# Recognizing the loops and helices of a putative zinc ribbon protein

The site on this putative zinc ribbon domain-containing protein poses a mixed chemical problem. Its loops present methionines, a proline and exposed backbone, while its helices place aliphatic and aromatic groups beside charged ones. A binder must cover the nonpolar surface and compensate any polar groups it separates from water.

Target sequence: MKMCIACGMPMTAIADYPLHDMSKNYCKHCAHNDGTMKSFDEKWHEVTLKYANNHNIDYSVAKETAYTILKKLPAWKRRW

Starting minibinder, 76 residues: PSVAELVQRLGELVQKLKRGEFSEADFKEMKSILAQLMPPDGPPRLPEELRRELSKLSAEDRMTIAHMYILMFPNQ

In silico complex, binder last:
């Protein structure tokens, strides 16, 4: 079972993969329609809105929370 | 508890979180369940069974669980 490198979601079925391509290490929700991975800024905005809208959290708090979570994921970690 | 029972309870706790009914006790319970299923310093508990049980949850709920895990075990 792979974890999406961009959002952390466990990919449990072929339907979770972009274009049903199980060679990818990111999920379809973190991909553009052409199967390429979304940018950090795209995901950060999406996750910020999820927290702000779905949990009624102040937008600035939601933005910082989303940043903290995403920067711990393999797609967005600073490499050394 | 079985992997199935743990994942079912985890899904119920996610629903409480979405409804704004998530207490400190619920937080501690969720953290305990996540540590049992996905130990921060070890392999997942029964990986194929875990995959099968997680597939019963929505993609959104599985993402929420992943985000809670990251927040609860920040040194991963």
């Amino acid at each position: 079972m792979k974890m999406c490198i961009a959002c952390g979601m466990p990919m449990t079925a072929i339907a979770d993969y972009p274009l049903h391509d199980m060679s990818k290490n990111y999920c379809k929700h973190c991909a553009h329609n052409d199967g390429t991975m979304k940018s950090f800024d795209e995901k950060w905005h999406e996750v910020t809105l999820k927290y702000a809208n779905n949990h009624n959290i102040d937008y600035s708090v939601a933005k910082e929370t989303a940043y903290t979570i995403l920067k711990k994921l393999p797609a967005w970690k600073r490499r050394w | 508890p079985s992997v199935a029972e743990l994942v079912q309870r985890l899904g119920e706790l996610v629903q409480k979180l979405k409804r704004g009914e998530f207490s400190e006790a619920d937080f501690k319970e969720m953290k305990s369940i996540l540590a049992q299923l996905m130990p921060p310093d070890g392999p997942p508990r029964l990986p194929e069974e875990l995959r099968r049980e997680l597939s019963k949850l929505s993609a959104e709920d599985r993402m929420t669980i992943a985000h809670m895990y990251i927040l609860m075990f920040p040194n991963q």

All structures and binding outcomes here come from computation rather than measurement. Each step mutates the incumbent, the best design so far, and is compared with it.

## A59T

Binder A59, in helix 4, rests against target M9. As a variant of the incumbent, A59T is predicted to be a stronger binder. Threonine keeps the M9 contact and reaches target H29, packing against it and forming a hydrogen bond. This added reach probably explains the gain, and the mutation is carried forward.

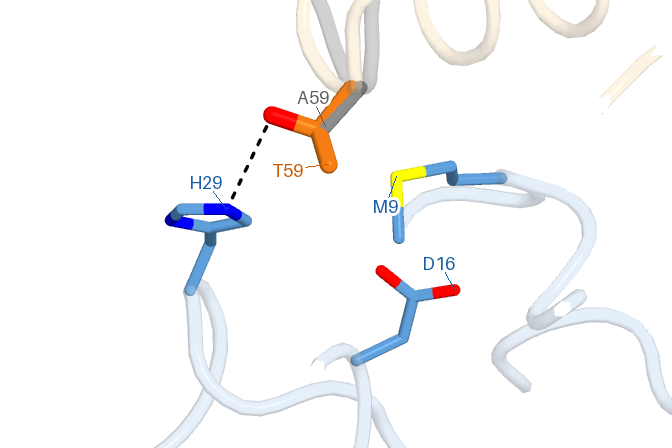
A59T beside target M9, D16 and H29, with the old side chain gray, the new one orange and target residues blue. Throughout, dashed lines are the polar contacts of just the one model drawn; the text counts only contacts that most of the models share.

## T59Q and R62E

Binder T59 touches target M9 and H29. Nearby R62 packs against target M9 and T12, hydrogen-bonds to T12 and the P10 backbone, and forms a salt bridge with D16. Placed in the incumbent, T59Q and R62E shift predicted binding very unfavorably, and no reliable pose emerges. Glutamate might repel D16, although the two mutations' effects cannot be separated.

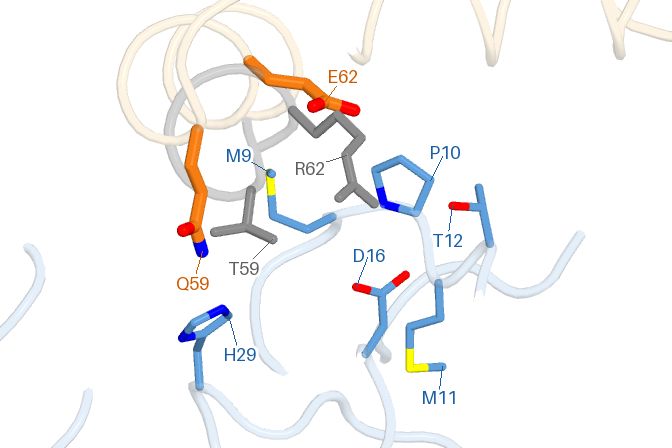
T59Q and R62E near target M9, P10, T12, D16 and H29.

## R51K and I70M

Binder R51, in helix 3, lies against target M1 and T12 and hydrogen-bonds to the T12 backbone. In helix 4, I70 meets target I69, K72 and L73. With R51K and I70M, the binder is expected to end up binding far worse, and its placement is uncertain. Preserving charge and hydrophobicity seems insufficient, but either mutation could be responsible.

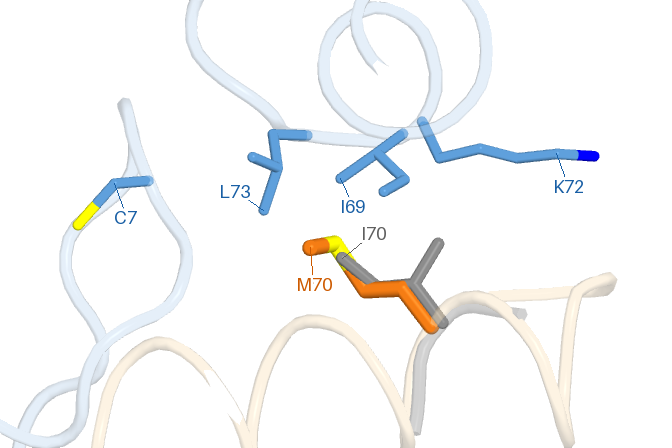
I70M laid onto the incumbent's pose, near target I69, K72 and L73.

## H67Y

Binder H67, in helix 4, sits among target V47, Y51 and I69, hydrogen-bonding to Y51 and the C7 backbone. Computationally, the H67Y variant binds far less favorably than the incumbent. It has no dependable pose, but the longer tyrosine probably cannot fit between histidine's polar partners.

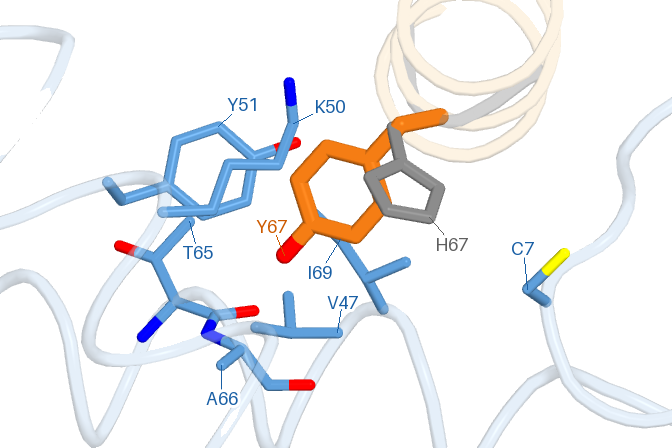
H67Y laid onto the incumbent's pose, among target C7, V47, Y51 and I69.

## S55M

Binder S55, in helix 3, touches target T12. For S55M, the model expects binding to fall steeply. The new contacts are unresolved, though methionine may need more room than the target loop allows.

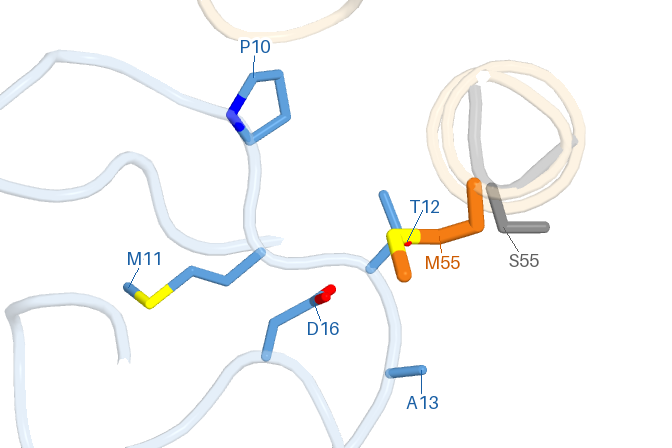
S55M superimposed on the incumbent's pose, beside target M11, T12 and A13.

## A66G

Binder A66, in helix 4, rests on target G8. As a variant of the incumbent, A66G is a stronger predicted binder. Glycine only grazes G8, but binder K18 now meets target H55, and binder E60 hydrogen-bonds to target N54 and, through backbone, to K50. The hydrogen bonds from binder T59 to target H29 and from binder P74 to target K72 disappear, as does the packing of R62 against target T12.

Glycine usually costs helix stability, but removing the methyl group may let this helix settle more comfortably against the loop. A66G is carried forward.

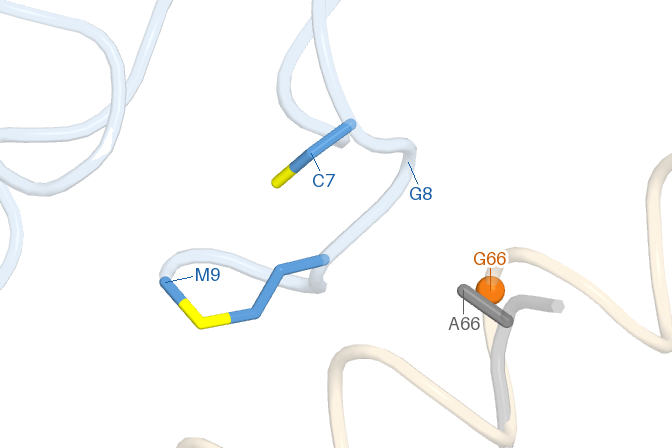
A66G opposite target C7, G8 and M9.

## M63L and G66Q

In helix 4, binder M63 contacts target C7 and K50, while G66 skims target G8. Introducing M63L and G66Q shifts modelled binding sharply for the worse, leaving no trustworthy pose. Glutamine may crowd the loop, consistent with the preference for glycine over alanine, but the branched leucine could also contribute.

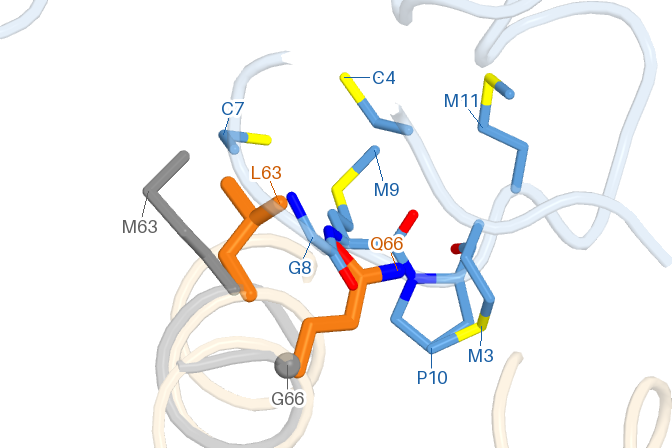
M63L and G66Q laid onto the incumbent's pose, near target C7, G8, M9 and P10.

## P74Y

Binder P74, in the loop after helix 4, makes no persistent target contact. With P74Y, the binder ends up binding worse in the prediction. Tyrosine lies against target K72, binder L71 loses its contact with that lysine, and binder H67 gains one with target V47. The exchange at K72 may be a poor one, or proline's rigidity may matter.

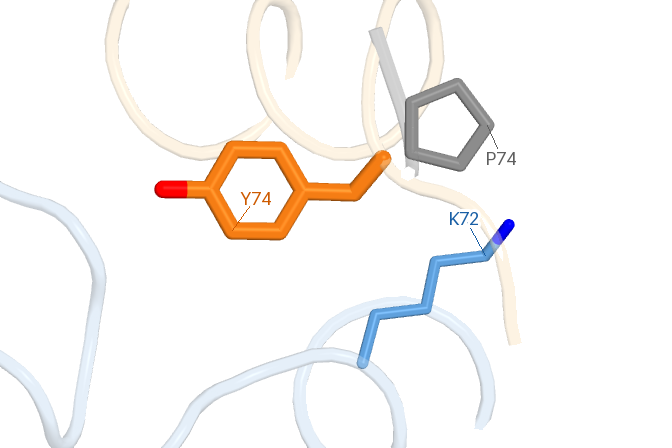
P74Y beside target K72.

## H67W

Binder H67 hydrogen-bonds to target Y51 and the C7 backbone, and now packs among K50, Y51 and I69. Computationally, the H67W variant compares very unfavorably with the incumbent and cannot be placed reliably. Tryptophan retains a ring NH but, like tyrosine, is probably too bulky to satisfy both polar partners.

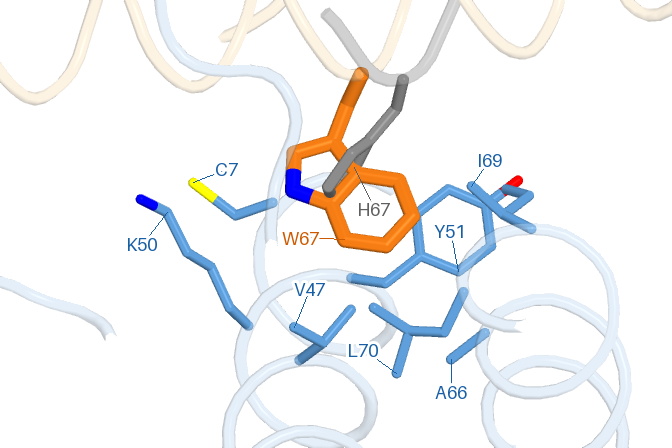
H67W among target C7, V47, K50, Y51 and I69.

## R62T

Binder R62 touches target M9 and makes polar links to the P10 backbone, T12 and D16. For R62T, the model expects binding to drop sharply, and offers no reliable pose. Threonine can form hydrogen bonds, but it is uncharged and presumably too short to span these partners.

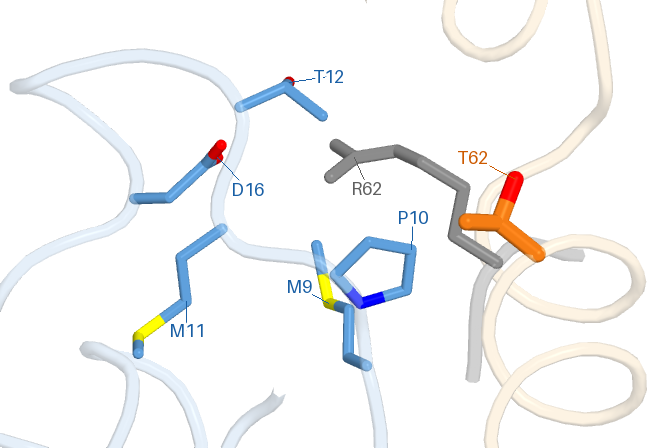
R62T near target M9, P10, T12 and D16.

## T64I and H67Q

Binder T64, in helix 4, hydrogen-bonds to target K50, while H67 bridges target C7 and Y51. Carrying T64I and H67Q makes the incumbent a far weaker binder in the model.

Glutamine preserves both of histidine's hydrogen bonds and the contact with target I69, but not the packing against K50 and Y51. Isoleucine finds no steady partner. Binder M63 gains target M9 and H29, while L17 and K18 leave target H55 and E60 loses its backbone hydrogen bond with K50. The two hydrogen bonds at position 67 thus appear insufficient to sustain the interface, although neither mutation can be blamed alone.

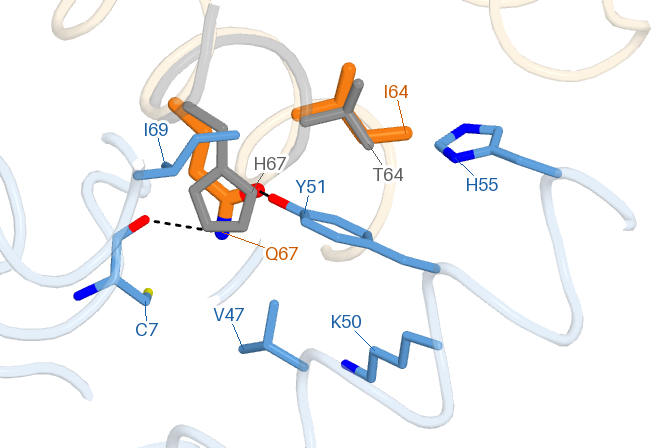
T64I and H67Q near target C7, K50, Y51, H55 and I69.

## T59S and E60D

Binder T59 rests against target M9 and H29. Its neighbor E60 hydrogen-bonds to target N54 and engages K50 through packing, a salt bridge and a backbone hydrogen bond. Placed in the incumbent, T59S and E60D shift predicted binding favorably.

Serine only brushes M9 and H29. Aspartate keeps both polar links to K50 but gives up the packing and the N54 bond, and binder R62 gains packing against target P10. Shorter side chains may help that arginine settle, though the contacts do not clearly explain the gain. Both mutations are carried forward, with their separate contributions unknown.

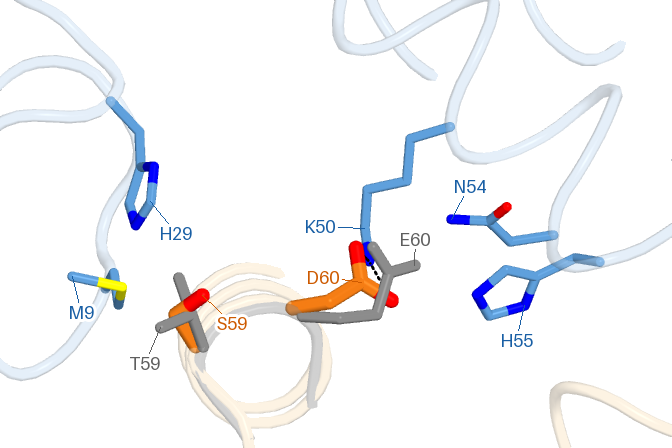
T59S and E60D near target M9, H29, K50 and N54.

## R62V

Binder R62 now lies along target M9 and P10, with its polar links intact. With R62V, the binder is predicted to end up binding far worse, with no well-defined pose. The likely reason is that valine's side chain supplies neither hydrogen bonds nor a charge to pair with target D16.

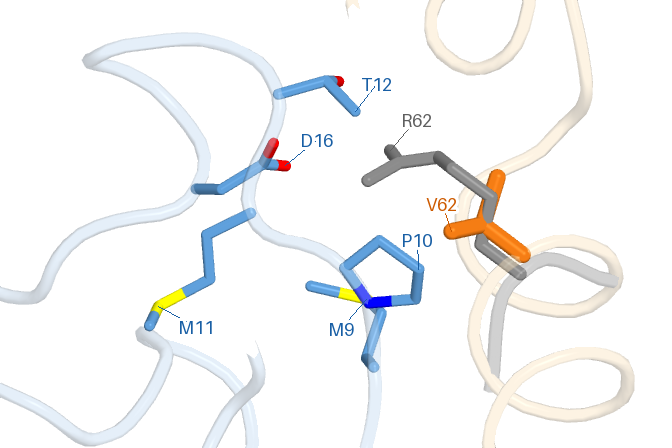
R62V laid onto the incumbent's pose, near target M9, P10, T12 and D16.

## L17R and L54M

Binder L17, in helix 1, touches target H55, and L54, in helix 3, covers target M1 and P10. Computationally, the binder carrying L17R and L54M binds comparably to the incumbent. Arginine scarcely reaches H55, while methionine keeps both nonpolar contacts. These positions seem tolerant, unless opposing effects cancel, and the incumbent stays.

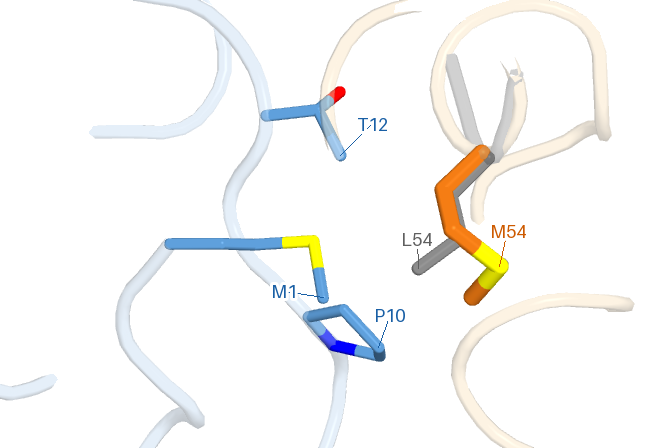
L54M beside target M1, P10 and T12.

## R62I

Binder R62 ties together target P10, T12 and D16. For R62I, the model expects a large fall in binding and gives no dependable arrangement. As with valine, nonpolar bulk apparently cannot replace the guanidinium group.

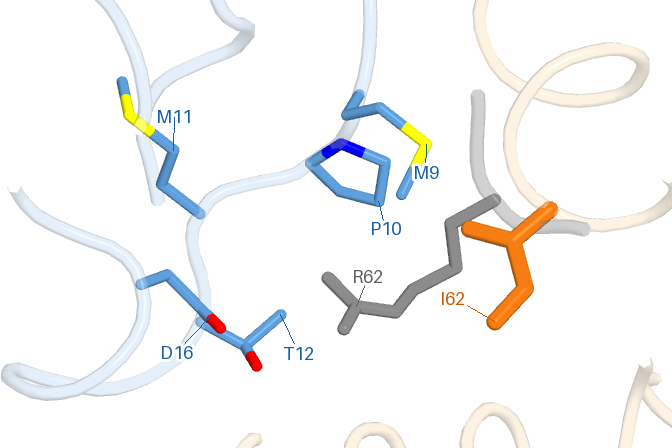
R62I near target M9, P10, T12 and D16.

## R62I and H67M

Binder R62 and H67 both hydrogen-bond to the target backbone, at P10 and C7 respectively. As a variant of the incumbent, R62I with H67M is a far weaker predicted binder, and its pose is uncertain. R62I causes a large loss by itself, so the cost of methionine, which lacks histidine's polar ring, cannot be judged.

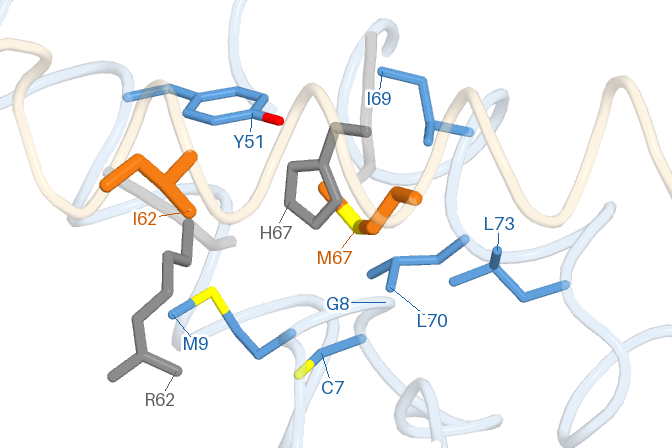
R62I and H67M with target C7, G8, M9, Y51 and I69.

## S59R

Binder S59 makes only glancing contact with target M9 and H29. Placed in the incumbent, S59R leaves predicted binding about where it was. Arginine packs against both residues, but the cost of ordering its flexible chain may offset the benefit. Serine stays.

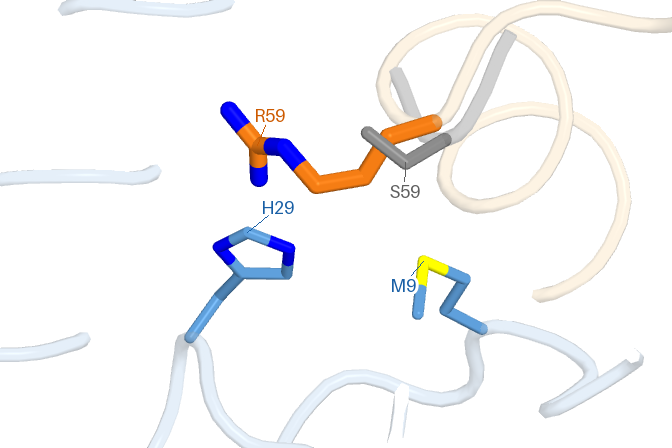
S59R beside target M9 and H29.

## The resulting design

The best design combines A59S, E60D and A66G, and is predicted to bind far better than the start, with a confidently modelled interface.

Final sequence: PSVAELVQRLGELVQKLKRGEFSEADFKEMKSILAQLMPPDGPPRLPEELRRELSKLSSDDRMTIGHMYILMFPNQ

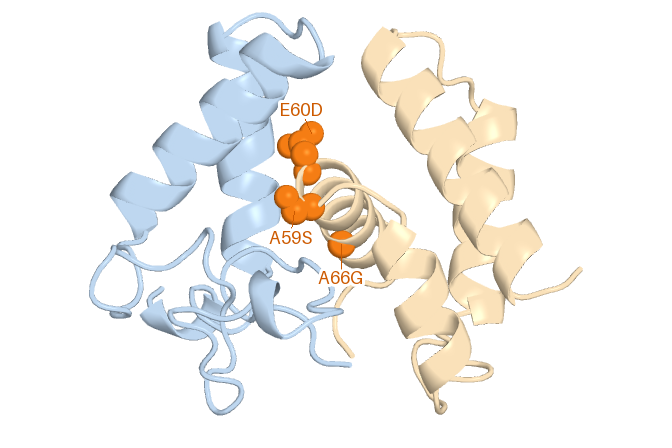
The final complex, with the target pale blue, the binder pale orange and side chains that differ from the start as orange spheres.

## What this target wants from a binder

The predictions favor two polar anchors on binder helix 4. Arginine at 62 has the length and charge to join target P10, T12 and D16, and compact histidine at 67 bridges the target's C7 backbone and Y51. Around them, binder M63, I70 and L71 supply nonpolar packing, while D60 and T64 offer target K50 a charge partner and a hydrogen bond. On helix 3, binder L50, R51 and L54 cover target M1, and R51 also holds the T12 backbone.

Small residues are favored close to the target loop, with glycine at binder position 66 and serine at 55, whereas position 59 accepts polar side chains of quite different sizes. The predictions argue against short or nonpolar residues at 62, larger aromatics at 67, methionine at 55 and tyrosine at 74. Even conservative exchanges deserve caution, as the pairing of R51K with I70M shows.